Q: What surface of the target does this nanobody cover?

A: The target is a RelE/StbE family mRNA interferase toxin from Hyphomicrobiales. The binder covers a largely hydrophobic patch formed by helices and a neighbouring strand. All structures and binding outcomes here are computed predictions, not measurements.

Q: The target sequence is: MPTRTRTAVYPCATSGKSSALNISFTADALADLENIHGFISEHDRQSAQNTIARILQSIAMLEQFPLIGRPGRVRSTRELTIPGLPYFAVYRIASETEVDVIGVLHTRMIYPRQDH

The starting binder is: QVQLQESGGGLVQAGGSLRLSCAASGNILFIIKMGWYRQAPGKERELVAGITGNGNTNYADSVKGRFTISRDNAKNTVYLQMNSLKPEDTAVYYCAVLLITSDGNGRIEYYWGQGTQVTVSS

Predicted complex (target, then binder):
């Protein structure tokens, strides 16, 4: 596949910071990621790092393919199953250029969240 | 604020070797992937090699078998071992890191180093 070695156009580079991908995480979604990392790290830090990396790589695809997830259980959300892992991401399409990740949950957890 | 510090470039004869390093520091929550790009005069920047946080690698066809990317996750550092260098490898090499910062903005962003010159003489 000769065109695959030609990389996709990347944002214009300057030292430090370049163009952002339009994917944002709510505080709850960041806490979910930190909790997943912490839980797995109690037994295997390498596995925790690998799991987080795979989750984030899948979520990063939403920049190009925001509709790849299924319509979610909560109105106006979508759910992206993380391939090969027992996790899914809950997100919403906030605008033509903005995706908000609002949660990252284990498939066996109760969802929607019930702590009121 | 995230800082990328590149090092290891220089002048080398064809057939020689160099090892590039790039250390990421600052308000980093998670690193998604790290990589090396290069830009020769008058050419577009191209991916040379990438490595994900879980260690999966990919390479440009022009460098496969000659270059090796690796990482040290404890130091947030990526390396590029460049062997069997050719004059066409002459370029400015840029470290790039895709990450989420710990300052609470929650965005996935690319950060780029200032670049390090690699010159391969015939």
């Amino acid at each position: 596949m000769p065109t695959r070695t030609r990389t996709a156009v990347y944002p214009c580079a300057t030292s430090g910071k370049s163009s952002a991908l339009n994917i944002s995480f709510t505080a709850d979604a960041l806490a979910d990621l930190e909790n997943i990392h912490g839980f797995i790290s109690e037994h295997d830090r390498q596995s925790a790092q690998n799991t987080i990396a795979r989750i984030l790589q899948s979520i990063a695809m939403l920049e190009q393919f925001p509709l790849i997830g299924r319509p979610g259980r909560v109105r106006s959300t979508r759910e992206l199953t993380i391939p090969g892992l027992p996790y899914f991401a809950v997100y919403r399409i906030a605008s033509e250029t903005e995706v908000d990740v609002i949660g990252v949950l284990h498939t066996r957890m109760i969802y929607p969240r019930q702590d009121h | 604020q995230v800082q990328l510090q590149e090092s290891g470039g220089g002048l080398v004869q064809a057939g020689g070797s160099l090892r590039l390093s790039c250390a990421a520091s600052g308000n980093i929550l998670f690193i998604i992937k790290m990589g090396w790009y290069r830009q020769a005069p008058g050419k577009e920047r191209e991916l040379v090699a990438g490595i994900t946080g879980n260690g999966n690698t990919n390479y440009a066809d022009s460098v496969k078998g000659r270059f090796t990317i690796s990482r040290d996750n404890a130091k947030n550092t990526v390396y590029l071992q460049m062997n069997s260098l050719k004059p066409e490898d002459t370029a400015v090499y840029y470290c790039a890191v895709l990450l989420i910062t710990s300052d609470g903005n929650g965005r996935i962003e690319y950060y780029w180093g200032q670049g390090t010159q690699v010159t391969v003489s015939s």

Numbering runs sequentially along each chain, without an antibody scheme. Would mutating the binder's Ile32 to Lys and Tyr110 to Asn change how it binds?

A: Yes, it is predicted to bind far more weakly. Originally, Ile32 in CDR1 rests against target Leu56 and Gln57, and Tyr110 in CDR3 against target Tyr10. The mutant has no reliable modelled position. A charge beside leucine or the missing aromatic ring could each be responsible. The starting binder remains the baseline, the best design so far.

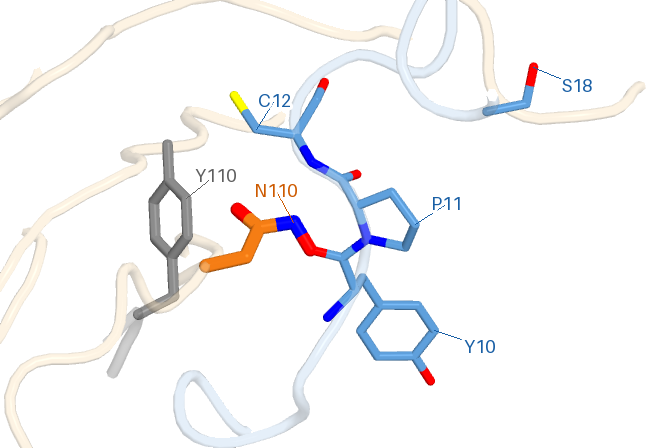
Tyr110 to Asn near target Tyr10, with the old side chain gray, the new one orange and target residues blue. Dashes in these pictures mark polar contacts in a single prediction; the text counts only contacts that most of the models share.

Q: What does Thr52 to Tyr do to complex formation?

A: Complex formation is predicted to be disfavoured. Thr52 in CDR2 touches target Gln57, whereas the mutant cannot be placed with confidence. The ring may be too large for a spot that suits threonine.

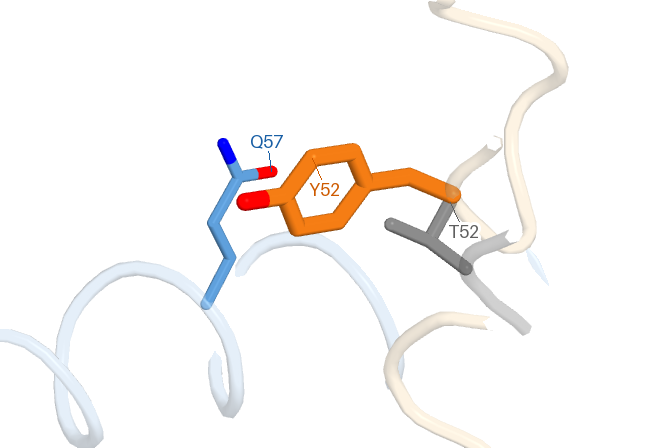
Thr52 to Tyr beside target Gln57.

Q: For Phe30 to Ile with Ile108 to Tyr, which way does binding move?

A: Sharply downward, in the prediction. Phe30 in CDR1 nestles among target Leu33, Ile52 and Leu56. Ile108 in CDR3 lies against target Leu21, Ile23 and Phe25, with a backbone hydrogen bond to Ile23. No dependable complex emerges for the mutant, and disturbing either hydrophobic cluster might explain that.

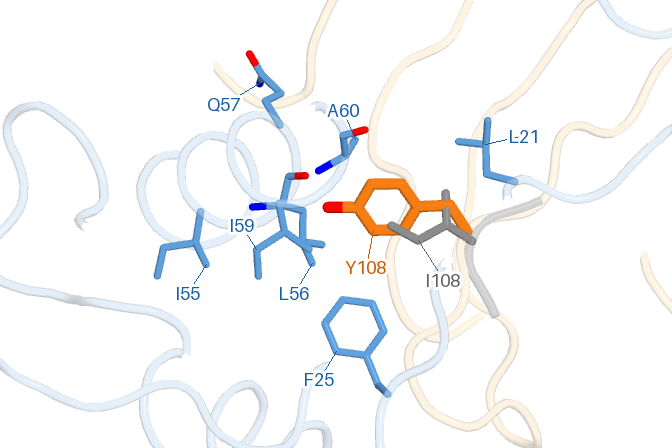
Ile108 to Tyr among target Leu21, Phe25, Leu56 and Ala60.

Q: Is binding lost with Asn54 to Phe and Gly106 to Leu?

A: Yes, predicted binding declines steeply, and the mutant's placement is uncertain. Asn54 in CDR2 touches target Asn50 and hydrogen-bonds to Gln57, a bond a phenyl ring cannot supply. Gly106 in CDR3 pairs backbone to backbone with target Phe25, where a side chain may not fit.

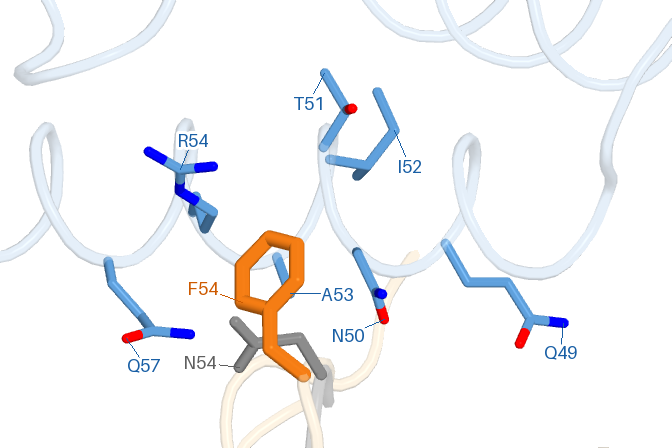
Asn54 to Phe near target Asn50, Arg54 and Gln57.

Q: Would Gly106 to Ile with Tyr111 to Gln bind any differently from the baseline?

A: Yes, far more weakly by prediction, with no trustworthy arrangement of the complex. Tyr111 in CDR3 has no lasting target contact to lose. Suspicion therefore falls on Gly106 and its backbone bond to target Phe25, though the mutations are not separated.

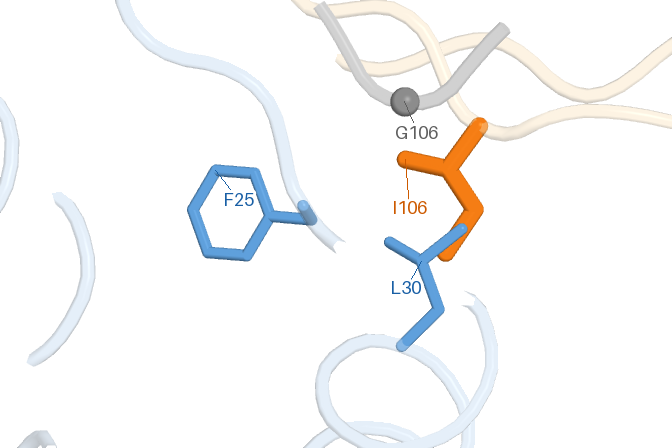
Gly106 to Ile near target Phe25 and Leu30.

Q: How do Asn54 to Asp and Tyr110 to Arg affect complex formation?

A: It is predicted to be favoured, and this mutant becomes the baseline. The binder shifts, yet Asp54 still touches target Asn50 and hydrogen-bonds to Gln57, while Arg110 takes over the contact with target Tyr10. These unchanged partners do not explain the gain, although aspartate's negative charge may suit the nearby target Arg54.

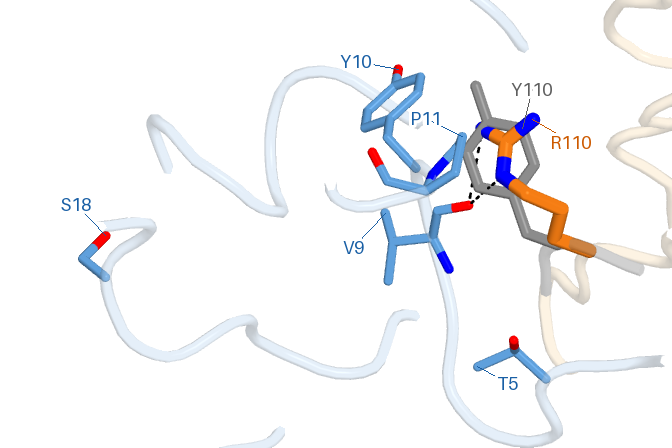
Tyr110 to Arg near target Val9, Tyr10 and Pro11.

Q: In which direction do Arg107 to Ile and Arg110 to Ser take binding?

A: Downward: modelled binding deteriorates greatly. In CDR3, Arg107 forms a salt bridge with target Glu98, whereas isoleucine only grazes target Ile23 and Ser24. Ser110 merely brushes target Tyr10 and its neighbours. Binder Phe30 gains contact with target His37, apparently too little to make up for two long, charged side chains.

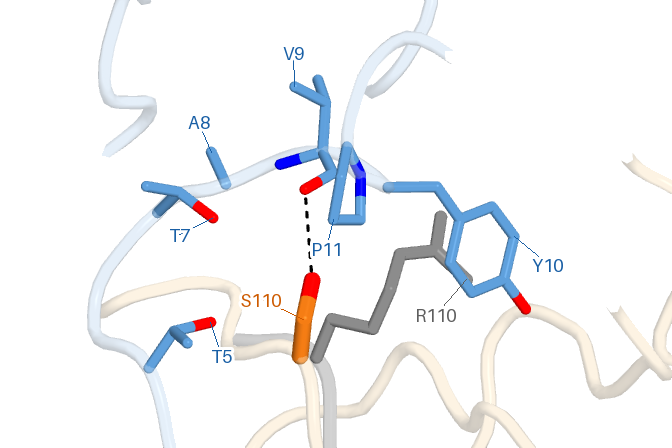
Arg110 to Ser near target Thr5, Thr7 and Tyr10.

Q: Does binding suffer with Leu98 to Phe and Arg107 to Lys?

A: Yes, it is predicted to decline. Leu98 in CDR3 has no stable contact in this baseline, while phenylalanine reaches target Ala20. Lys107 touches target Ser24 but lacks the bridge to Glu98, so charge alone seems insufficient. As the binder shifts, its Leu29 meets target Glu34, and its Ile100 trades target Leu56 for Leu30. Binder Ile32 and Asp54 also lose their packing against target Gln57 and Asn50, respectively.

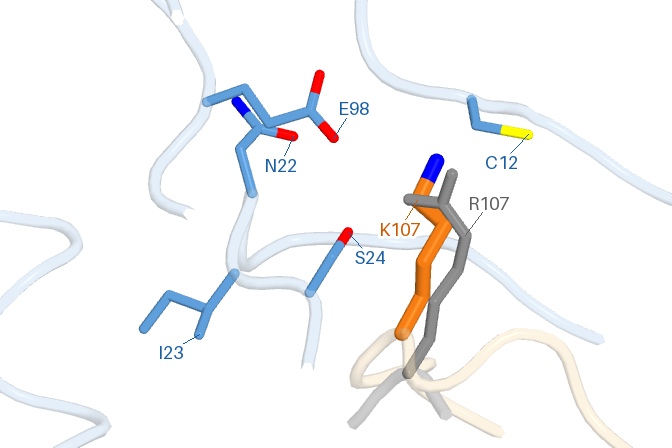
Arg107 to Lys near target Ser24 and Glu98.

Q: Would Asp54 to Glu with Tyr111 to Asp alter binding?

A: Yes, the mutant is expected to bind more weakly. Glu54 keeps target Asn50 and gains a salt bridge with target Arg54, but the binder moves and the hydrogen bond to target Gln57 disappears. Binder position 111 has no persistent contact before or after. The lost bond or the added charge there may outweigh the new bridge.

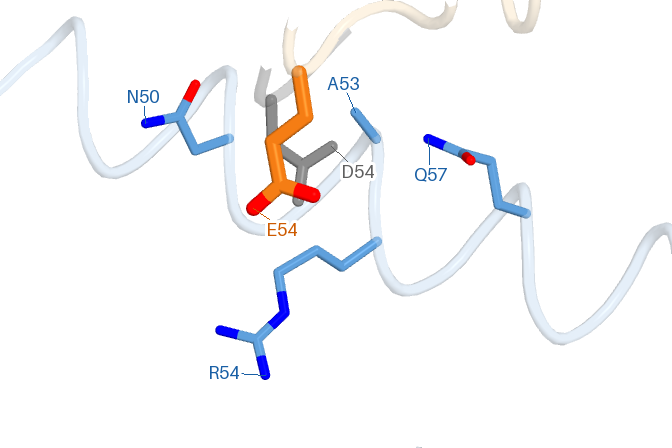
Asp54 to Glu near target Asn50, Arg54 and Gln57.

Q: What is the prediction for complex formation with Arg107 to Tyr?

A: It is predicted to be disfavoured. In a shifted complex, tyrosine lies against target Ile23, Ser24 and Glu98, and a hydrogen bond to Glu98 replaces the salt bridge. This lone mutation suggests that arginine's charge pairing is worth more than the extra packing.

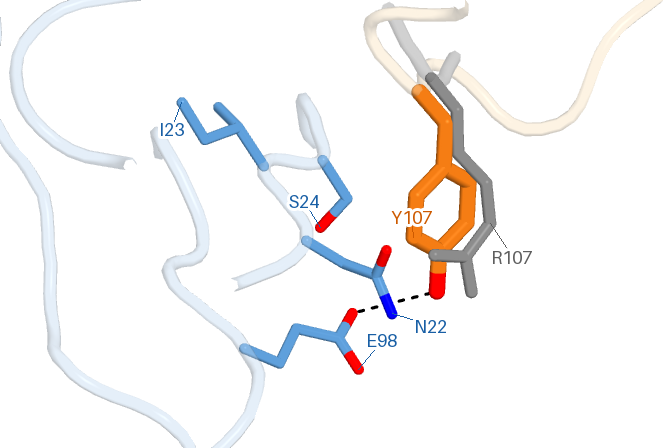
Arg107 to Tyr near target Ile23, Ser24 and Glu98.

Q: For Phe30 to Tyr, which way does binding go?

A: Upward: predicted binding improves, and Tyr30 joins the baseline. The ring stays against target Ile52 and Leu56 but leaves Leu33 as the binder resettles. The added hydroxyl shows no hydrogen bond to the target, so the contacts leave the gain unexplained.

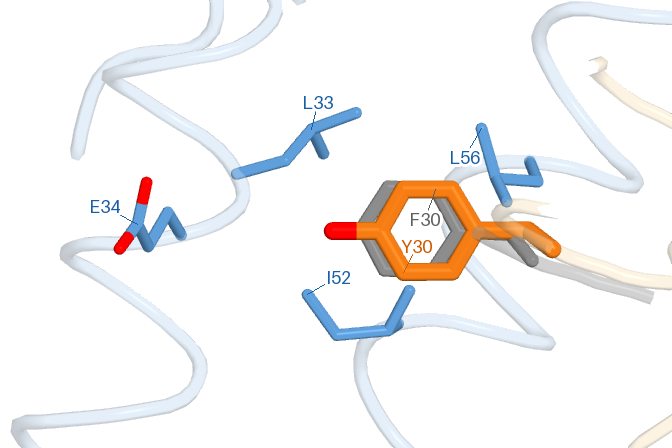
Phe30 to Tyr near target Leu33, Ile52 and Leu56.

Q: Is binding lost with Asn58 to Tyr and Ile100 to Trp?

A: Yes, computed binding falls a long way, and the mutant cannot be reliably positioned. Asn58 in CDR2 has no regular target partner, but Ile100 in CDR3 sits against target Phe25 and Leu56. Tryptophan plausibly overfills that space, though Tyr58 may contribute.

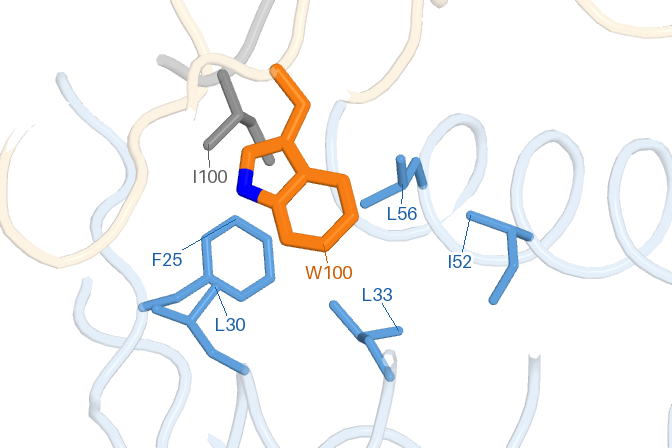
Ile100 to Trp among target Phe25, Leu30 and Leu56.

Q: Would Gly53 to Arg leave binding any different from the baseline?

A: Yes, it is predicted to be much weaker. Gly53 in CDR2 just skims target Ala53 and Gln57. Arginine presses on Ala53 and hydrogen-bonds to target Gln49, but the binder shifts and its Asp54 loses the bond to target Gln57. The added bulk seems to displace a more useful interaction.

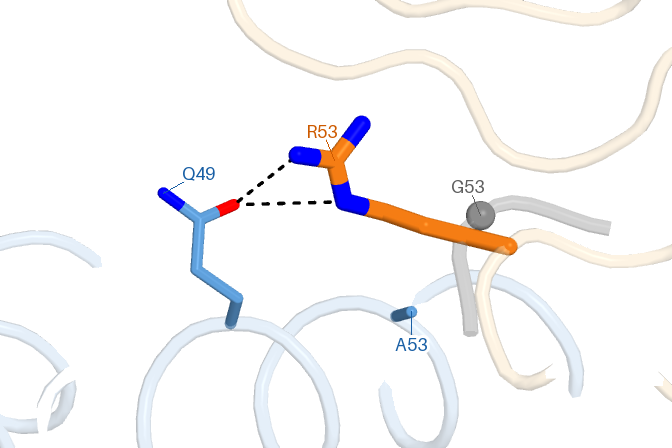
Gly53 to Arg near target Gln49 and Ala53.

Q: How does complex formation fare with Asp54 to Asn and Gly106 to Leu?

A: It is predicted to be strongly disfavoured, with no convincing bound structure. In the starting binder, asparagine makes the same contacts as aspartate, with target Asn50 and Gln57. The likelier culprit is Leu106 disrupting the backbone pairing with target Phe25.

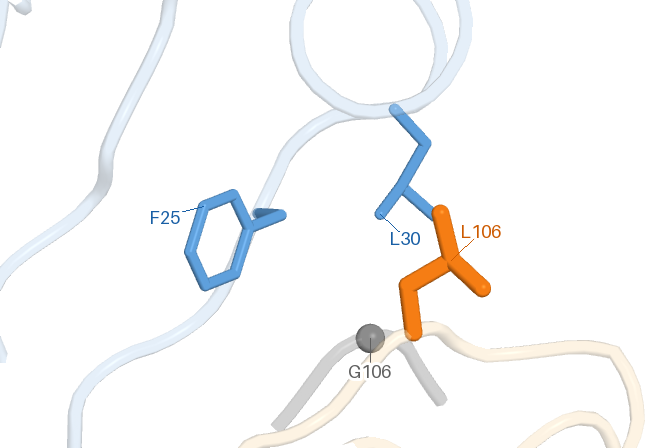
Gly106 to Leu near target Phe25 and Leu30.

Q: What direction does binding take with Tyr30 to Trp and Ile32 to Leu?

A: Downward, according to the prediction. Trp30 keeps target Ile52 and Leu56 and adds Leu33, Glu34 and His37. Leu32 holds target Leu56 but lets go of Gln57, and the shifted binder loses the bond from its Asp54 to Gln57 too. Broader contact at one spot apparently fails to repay those losses.

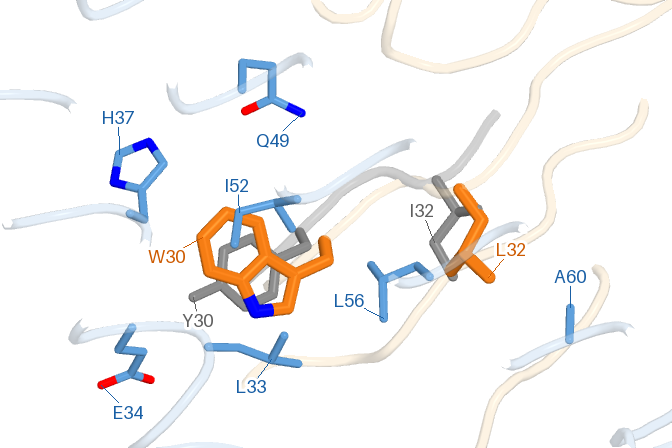
Tyr30 to Trp and Ile32 to Leu near target Leu33, His37, Ile52 and Leu56.

Q: Is binding lost with Ile100 to Val and Asn105 to Arg?

A: No, a large gain is predicted, and both mutations enter the baseline. The smaller Val100 retains target Phe25 and Leu56 while the binder repositions. Position 105 in CDR3 has no sustained target contact with either side chain. An easier fit or longer-range electrostatics might help, but the contacts cannot assign the credit.

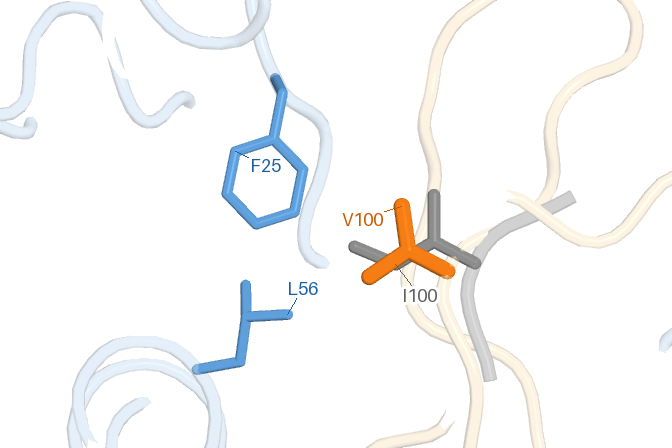
Ile100 to Val beside target Phe25 and Leu56.

Q: Which design is best overall?

A: The one carrying Phe30 to Tyr, Asn54 to Asp, Ile100 to Val, Asn105 to Arg and Tyr110 to Arg. It is predicted to bind far better than the start, with a confidently modelled interface.

Its sequence is: QVQLQESGGGLVQAGGSLRLSCAASGNILYIIKMGWYRQAPGKERELVAGITGDGNTNYADSVKGRFTISRDNAKNTVYLQMNSLKPEDTAVYYCAVLLVTSDGRGRIERYWGQGTQVTVSS

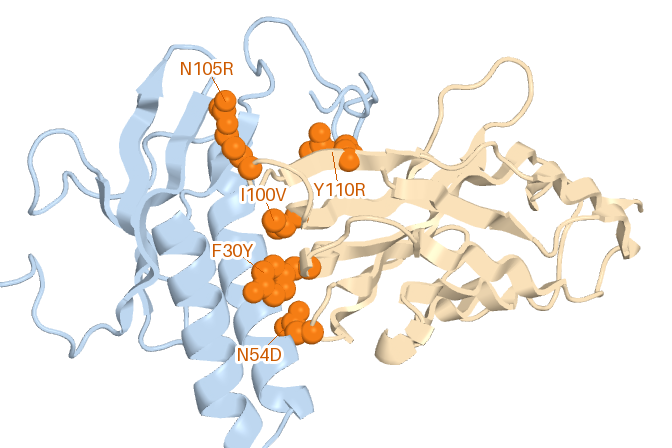
The whole final complex, with the target pale blue, the binder pale orange and side chains that differ from the start as orange spheres.

Q: What does this target want from a binder?

A: The predictions favour modestly sized hydrophobic groups around target Leu56: binder Tyr30, which in the final complex also meets target Leu33 and Ile52, and the branched Ile32 and Val100. Binder Gly106 and Ile108 pair with the target strand at Phe25 and Ile23.

Among polar residues, they favour a small Thr52 and a short, hydrogen-bonding Asp54 beside target Gln57. Arginine is preferred at binder position 107, where it bridges to target Glu98 in an earlier baseline. In the final complex, binder Arg110 forms a salt bridge with target Glu63, and binder Tyr111 leans on target Arg4.

The predictions argue against bulk at binder positions 52 and 53 and, less certainly because those mutations come in pairs, at 100 and 106. They also discourage gaining new contacts at the price of the hydrogen bond to target Gln57.